Designing a nanobody against a Legionellales Smr domain

The target, an Smr domain-containing protein from a Legionellales bacterium: MNYEYEETVGNNETFNVRKPGVTQNQMRHLKQSKNHHIIDLHGLKFTEAKLALDQAISGKFKILKIIHGKGYHSEDMKPVLKNMVFHDLSDHPKVIAFCSAKPNDGGVGATYVLLKGGS

The starting nanobody: QVQLVESGGGLVQAGGSLRLSCAASGFTASDYLTAWYRQAPGKEREWVAAIRSDSGIKRYADSVKGRFTISRDNAKNTVYLQMNSLKPEDTAVYYCNVLDFSDGSRPKKYWGQGTQVTVSA

Computed backbone of the complex, before any changes:
Amino acid sequence: MNYEYEETVGNNETFNVRKPGVTQNQMRHLKQSKNHHIIDLHGLKFTEAKLALDQAISGKFKILKIIHGKGYHSEDMKPVLKNMVFHDLSDHPKVIAFCSAKPNDGGVGATYVLLKGGS
Amino acid sequence: QVQLVESGGGLVQAGGSLRLSCAASGFTASDYLTAWYRQAPGKEREWVAAIRSDSGIKRYADSVKGRFTISRDNAKNTVYLQMNSLKPEDTAVYYCNVLDFSDGSRPKKYWGQGTQVTVSA
């Protein structure tokens, strides 16, 4: 598994991604939900974290909170897990929207995810 | 206590086949991922294959696609790795790993002790 991506995200970069068909109202509800299913990637090695993220996306919960950290403790100050989360969420067909967590809920170190098929 | 026990390793000639088993005991989680890793001498441990507990969705490293098959027997709580068309490059200690997501916090990690696979030319 190759974790060298061509594009990298910044440690303090926020996400606010809507794929086609997702409204601002849906994004607001994603950000304000009290029911995010939490997957904490902190402490997992890159391959473990990538498999865990795939597990979460393919599972039964449609509103997720992915905790990945900011990367300040990584070698070269690179946000390796955050960058992987950005690229994998961007590319996955079941992911329809994602955004950084609220400042009091993890901020740029966590990502809220909305998945297709939440009925 | 959760225990993972690998078995089925051994010596085989190139082109041959082996089936590895990972038997889990003391494990009652409902939301988990089982994976096989391998480590050759002097190399870092690398991921080989994974299977999800709930859906049975399978994933493979590019180096083993088409040759290895992961599967699960729920009745025996055992995950298998069928390895066909083995090459000397597949020589390694193979480890079973479980990531348990069931408590909604940081995943718990479990490892087996490993089983040796040696593929001779």

The site spans the target's His37–Asp40 strand, the loop through Leu44 and the helical stretch from Thr47 to Ser58. Numbering is sequential along each chain, with no antibody scheme. All structures and binding outcomes here are computed rather than measured. Each trial modifies the best design so far, called the template.

Trial 1. L99F enlarges a CDR3 side chain in the starting design, which has no reliable docking position and hence no assignable contacts. With L99F, the binder likely ranks below the template. It remains unplaced, leaving no structural explanation.

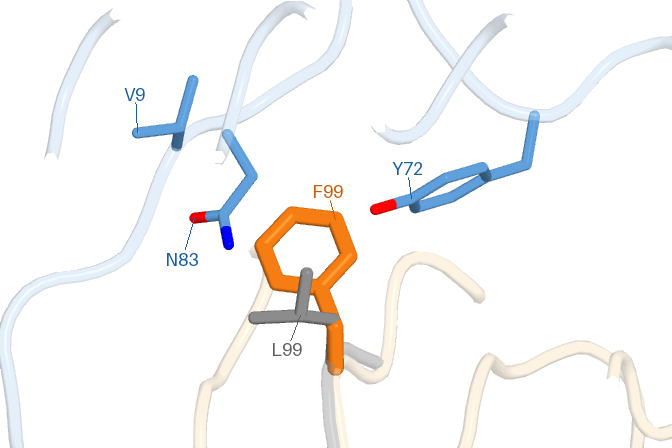
L99F near target Val9, Tyr72 and Asn83, with the old binder overlaid on the new pose; close-ups show old side chains gray, new ones orange and target residues blue. Each close-up shows one of several predicted models, with close polar atoms joined by dashes; the discussion ignores those that don't recur across predictions.

Trial 2. L33V shortens a CDR1 leucine whose partners are likewise unknown. Set against the template, the variant's predicted binding is inferior. Again no dependable complex emerges to show why.

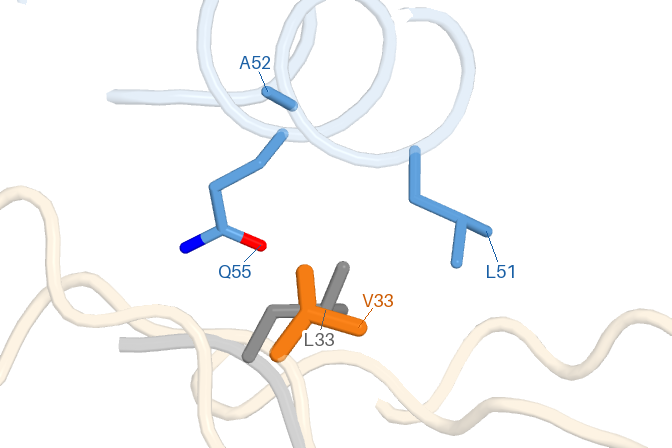
L33V with target Leu51, Ala52 and Gln55.

Trial 3. Y32T and L33F move the aromatic ring one place along CDR1, while R106H removes a CDR3 arginine. Modeled binding comes out weaker than the template's. The placement stays uncertain, and the replacements cannot be judged separately.

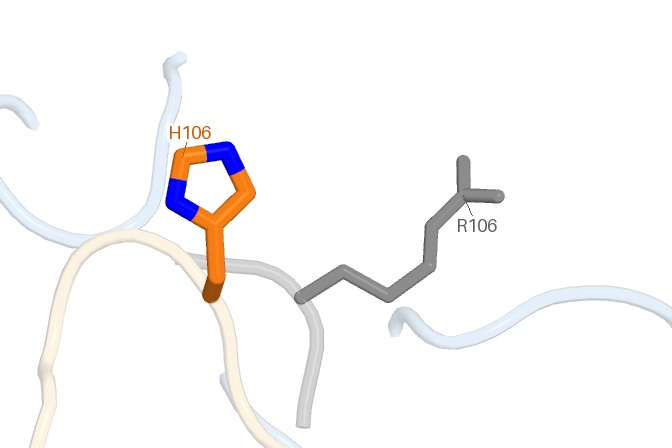
R106H, with the old binder overlaid on the new pose and no target residue close enough to draw.

Trial 4. F101L swaps a CDR3 ring, also without known partners, for a branched aliphatic chain. Predicted affinity climbs, and this becomes the template. The binder now docks convincingly, with Leu101 against Ala52 of the target helix. Leucine probably fits a space that accommodates a rigid ring poorly.

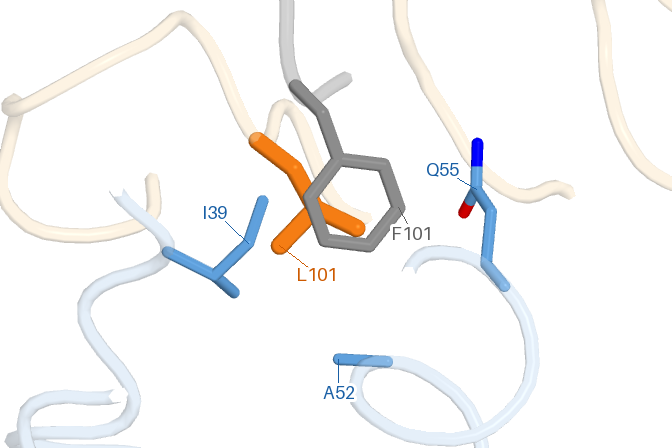
F101L with target Ile39, Ala52 and Gln55.

Trial 5. R59T replaces a CDR2 arginine that forms a salt bridge with target Asp54 and a hydrogen bond with target Ser58. The binder is expected to grip far more loosely than the template, and its docking becomes unreliable. Threonine presumably lacks both the reach and the charge to engage the aspartate.

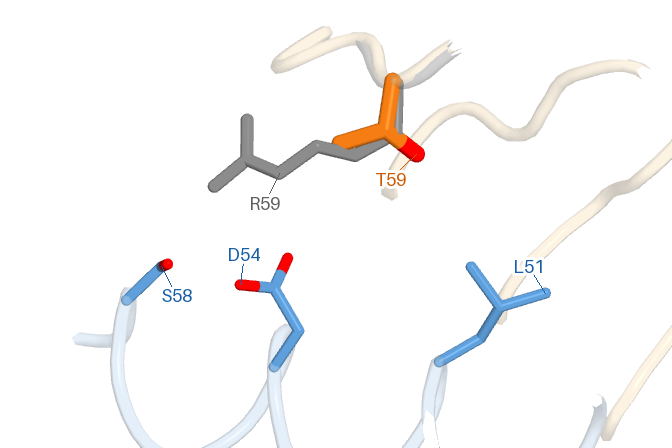
R59T overlaid on the template's pose, with target Leu51, Asp54 and Ser58.

Trial 6. A50W, D103E and R106Y come together. In CDR2, Ala50 rests on target Leu51; in CDR3, Asp103 touches target His37 and hydrogen-bonds to the Ile38 backbone, while Arg106 lies against target His42. The variant likely ranks far below the template, with no trustworthy placement. Tryptophan may crowd the helix, though its effect is not isolated.

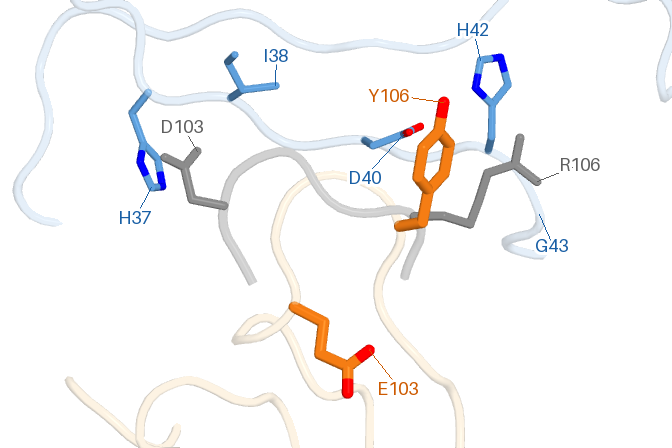
R106Y and D103E overlaid on the template's pose, with target His37, Ile38, Asp40, His42 and Gly43.

Trial 7. D31Y, R52T and G104Y span the CDRs. Asp31 hydrogen-bonds to target Gln55, Arg52 leans on that glutamine and bonds to the target's Ser58 backbone, and Gly104 pairs backbone to backbone with target Ile38. Predicted binding proves far inferior to the template's, and the docking dissolves. Disrupting polar contacts on both helix and strand could explain it.

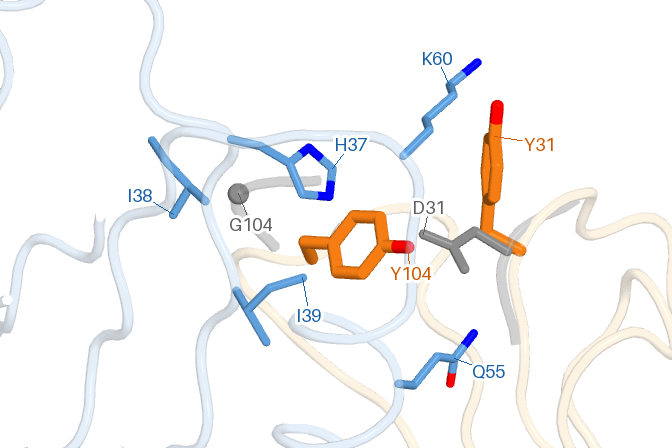
G104Y and D31Y overlaid on the template's pose, with target His37, Ile38, Ile39, Gln55 and Lys60.

Trial 8. N97D, L99D and S105Y all alter CDR3. Asn97 has no lasting partner, Leu99 lies against target Glu48, and Ser105 grazes target Asp40. Computed binding comes out much weaker, without a credible complex. Repulsion between the new aspartates and the target's Glu48 is one possible cause.

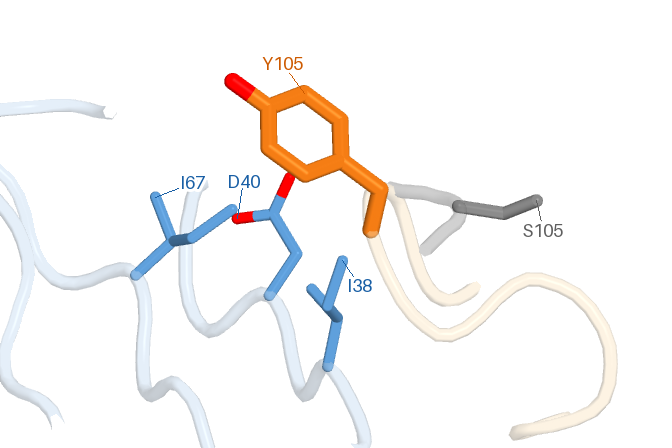
S105Y overlaid on the template's pose, with target Ile38, Asp40 and Ile67.

Trial 9. A50Q, L101F and S105G change residues touching target Leu51, Ala52 and, faintly, Asp40, respectively. Predicted affinity falls sharply and the placement is lost. Restoring Phe101 reverses the gain of trial 4, making it a likely contributor.

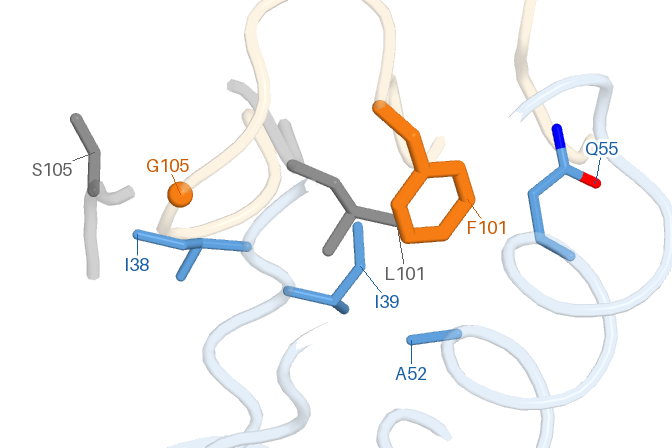
L101F and S105G with target Ile38, Ile39, Ala52 and Gln55.

Trial 10. L33F, S105E and K109Y are combined. Leu33 contacts target Leu51 and Ser105 skims target Asp40. Lys109, in CDR3, bridges to target Glu48, touches Leu44 and hydrogen-bonds to the Gly43 backbone. The modeled grip is far looser than the template's, with no settled position. Removing a positive charge and adding a negative one probably suits this acidic patch badly.

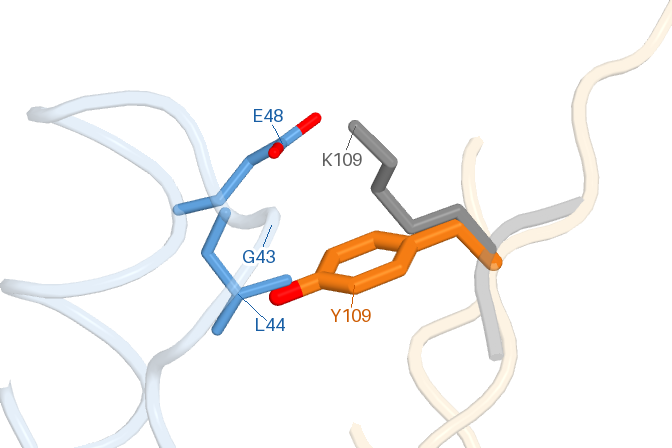
K109Y overlaid on the template's pose, with target Gly43, Leu44 and Glu48.

Trial 11. L33S alone changes the leucine lying on target Leu51. The binder likely ranks far below the template and no longer docks reliably. A small polar serine presumably cannot supply the hydrophobic contact this part of the helix needs.

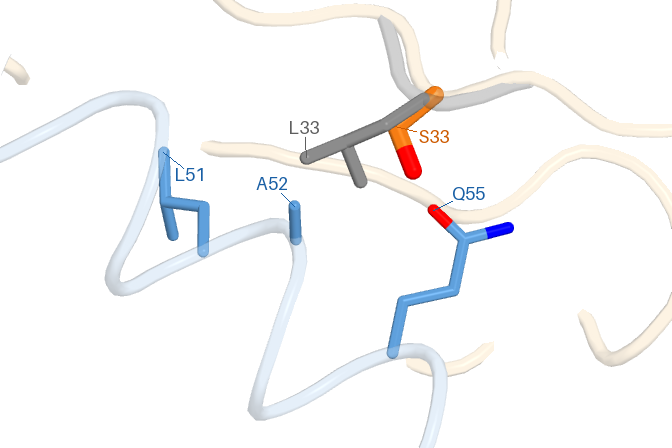
L33S overlaid on the template's pose, with target Glu48, Leu51, Ala52 and Gln55.

Trial 12. R52Q replaces the CDR2 arginine that touches target Gln55 and bonds to the Ser58 backbone. Predicted binding is far superior, and the variant becomes the template. Gln52 keeps the Gln55 contact and hydrogen-bonds to target Asp54, while the binder's Ser53 backbone gains a bond to Gln55. The shorter, neutral amide seems to let CDR2 sit more snugly on the helix.

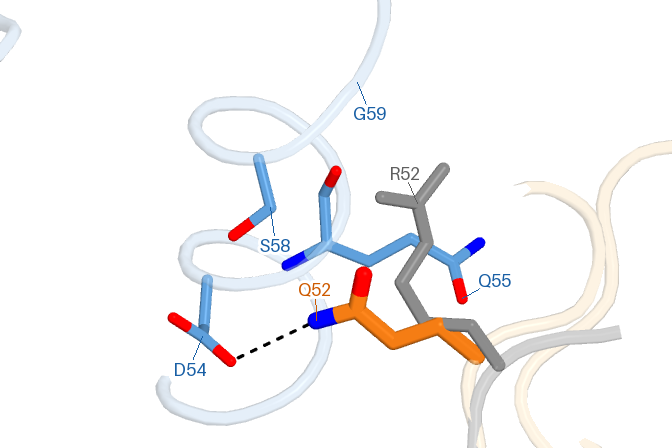
R52Q with target Asp54, Gln55, Ser58 and Gly59.

Trial 13. S105Y, now alone, enlarges the serine grazing target Asp40. Modeled binding comes out weaker than the template's. The tyrosine only brushes target Ile38 and Asp40. Binder Gln52, Ser53 and Leu101 gain helix contacts, but Ser53 loses its backbone bond to target Gln55, and Lys109 its bond to target Gly43. The ring may shift the binder while adding little itself.

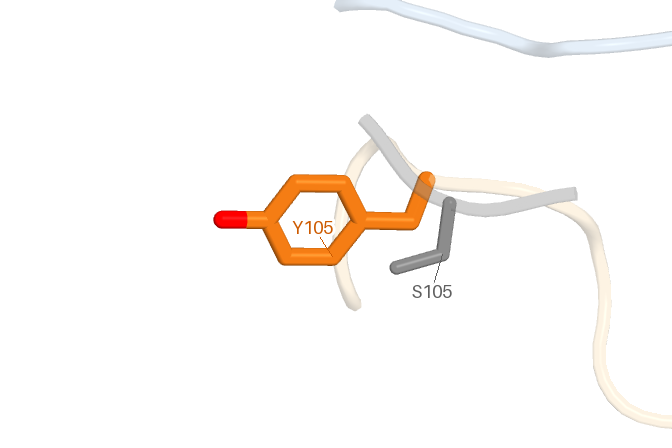
S105Y, with no target residue close enough to draw.

Trial 14. L33Q, D103E and G104Y follow. Leu33 covers target Leu51 and Gln55, Asp103 now lacks a steady partner, and Gly104 just reaches target Ile38. Predicted affinity drops steeply, leaving no dependable pose. A polar residue at 33 echoes trial 11, although the CDR3 replacements may also contribute.

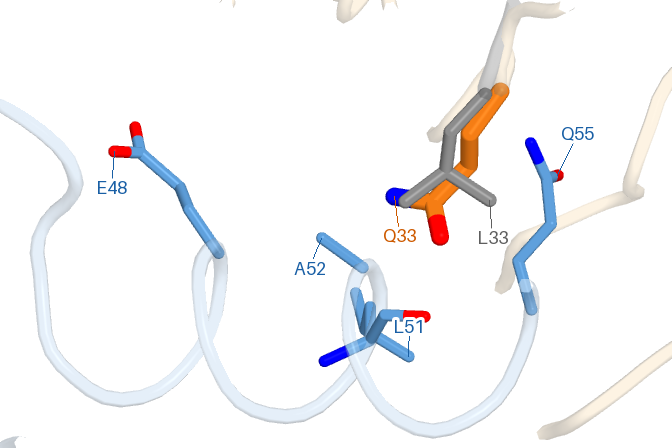
L33Q overlaid on the template's pose, with target Glu48, Leu51, Ala52 and Gln55.

Trial 15. Y32V changes a CDR1 residue whose backbone hydrogen-bonds to target Gln55. The binder is expected to grip about as tightly as the template, which stays unchanged. Valine keeps the same backbone bond, suggesting that the ring matters little.

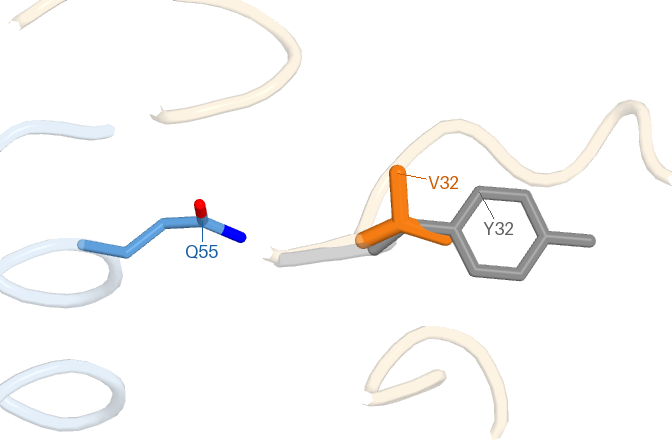
Y32V with target Gln55.

Trial 16. L33V, S105G and P107V are made together. Leu33 sits on target Leu51 and Gln55, Ser105 skims target Asp40, and Pro107 rests on target Asp40 and Leu44. The binder likely ranks above the template, and all three replacements are carried forward.

Val33 keeps the leucine's partners. Gly105 pairs backbone to backbone with target Ile38 and Asp40, and Val107 does so with Asp40 while still touching Leu44. Binder Gln52 and Ser53 add hydrogen bonds to the helix, though Leu99 leaves target Leu44 and Lys109 releases target Gly43. Valine supplies the backbone NH that proline lacks, and glycine adds flexibility, so strand pairing plausibly explains the gain. No single replacement can be credited.

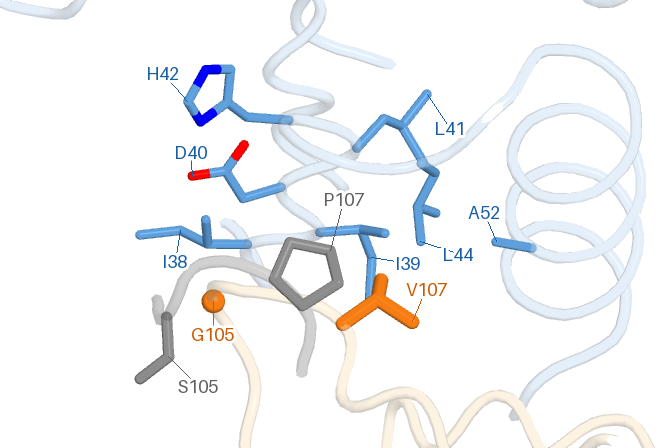
P107V and S105G with target Ile38, Ile39, Asp40, Leu41, His42, Leu44 and Ala52.

Trial 17. S53K, L101F and G105D come next. Ser53 hydrogen-bonds to target Gln55, Leu101 nestles among target Ile39, Ala52, Gln55 and Ala56, and Gly105 pairs with the target strand. Predicted binding is far inferior to the template's. Lys53 retains its backbone bond but loses the side-chain one, Phe101 misses target Ala56, and Asp105 loses backbone pairing with target Ile38. Binder Asp31, Val33 and Arg106 also shed contacts, suggesting that the larger side chains together unseat the interface.

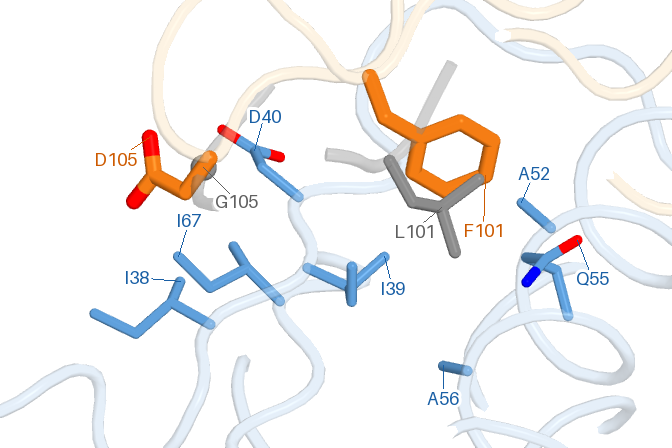
L101F and G105D with target Ile38, Ile39, Asp40, Ala52, Gln55, Ala56 and Ile67.

Trial 18. L101F, G105E and R106H alter that same nestled leucine, the strand-pairing glycine, and an arginine that touches target His42 and forms a salt bridge with target Asp40. Computed binding comes out much weaker, with no reliable docking. Crowding at 101 and a less favorable charge beside the target's Asp40 may both contribute.

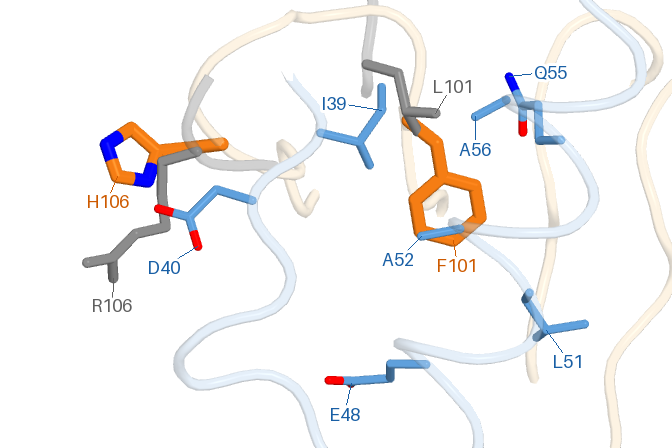
L101F and R106H with target Ile39, Asp40, Glu48, Leu51, Ala52, Gln55 and Ala56.

The best design is that of trial 16, carrying L33V, R52Q, F101L, S105G and P107V. It docks confidently and is predicted to bind far better than the starting nanobody.

Its sequence: QVQLVESGGGLVQAGGSLRLSCAASGFTASDYVTAWYRQAPGKEREWVAAIQSDSGIKRYADSVKGRFTISRDNAKNTVYLQMNSLKPEDTAVYYCNVLDLSDGGRVKKYWGQGTQVTVSA

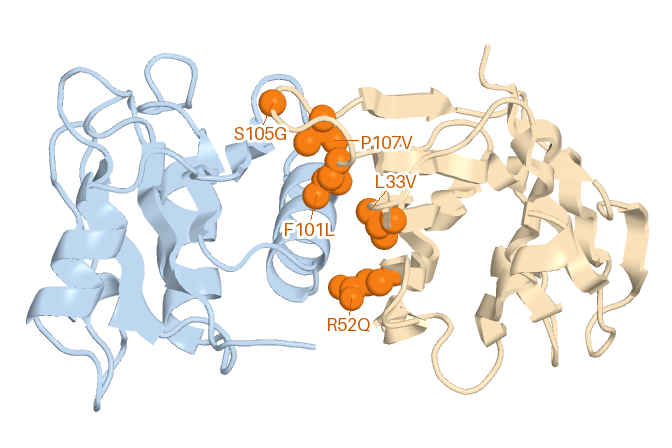
The final complex, with the target pale blue, the binder pale orange and side chains that differ from the start as orange spheres.

The predictions favor a binder that covers the target helix and pairs with the neighboring strand. On the helix, they favor leucine over phenylalanine at binder position 101, against target Ile39, Ala52 and Ala56. Target Leu51 takes an aliphatic residue at 33, alongside the binder's Ala50 and framework Trp47. The best-supported polar choices are Gln52 and Arg59, both engaging target Asp54, while binder Asp31 and Ser53 hydrogen-bond to target Gln55.

Along the strand, the favored combination is glycine at 105 and a residue with a free backbone NH, here valine, at 107. Binder Arg106 and Lys109 complement target Asp40 and Glu48, and Leu99 also rests on Glu48, though these roles are not tested singly in a docked template. The models argue against a ring at 101 or 105, a polar residue at 33 and loss of Arg59, and more tentatively against added negative charge in CDR3.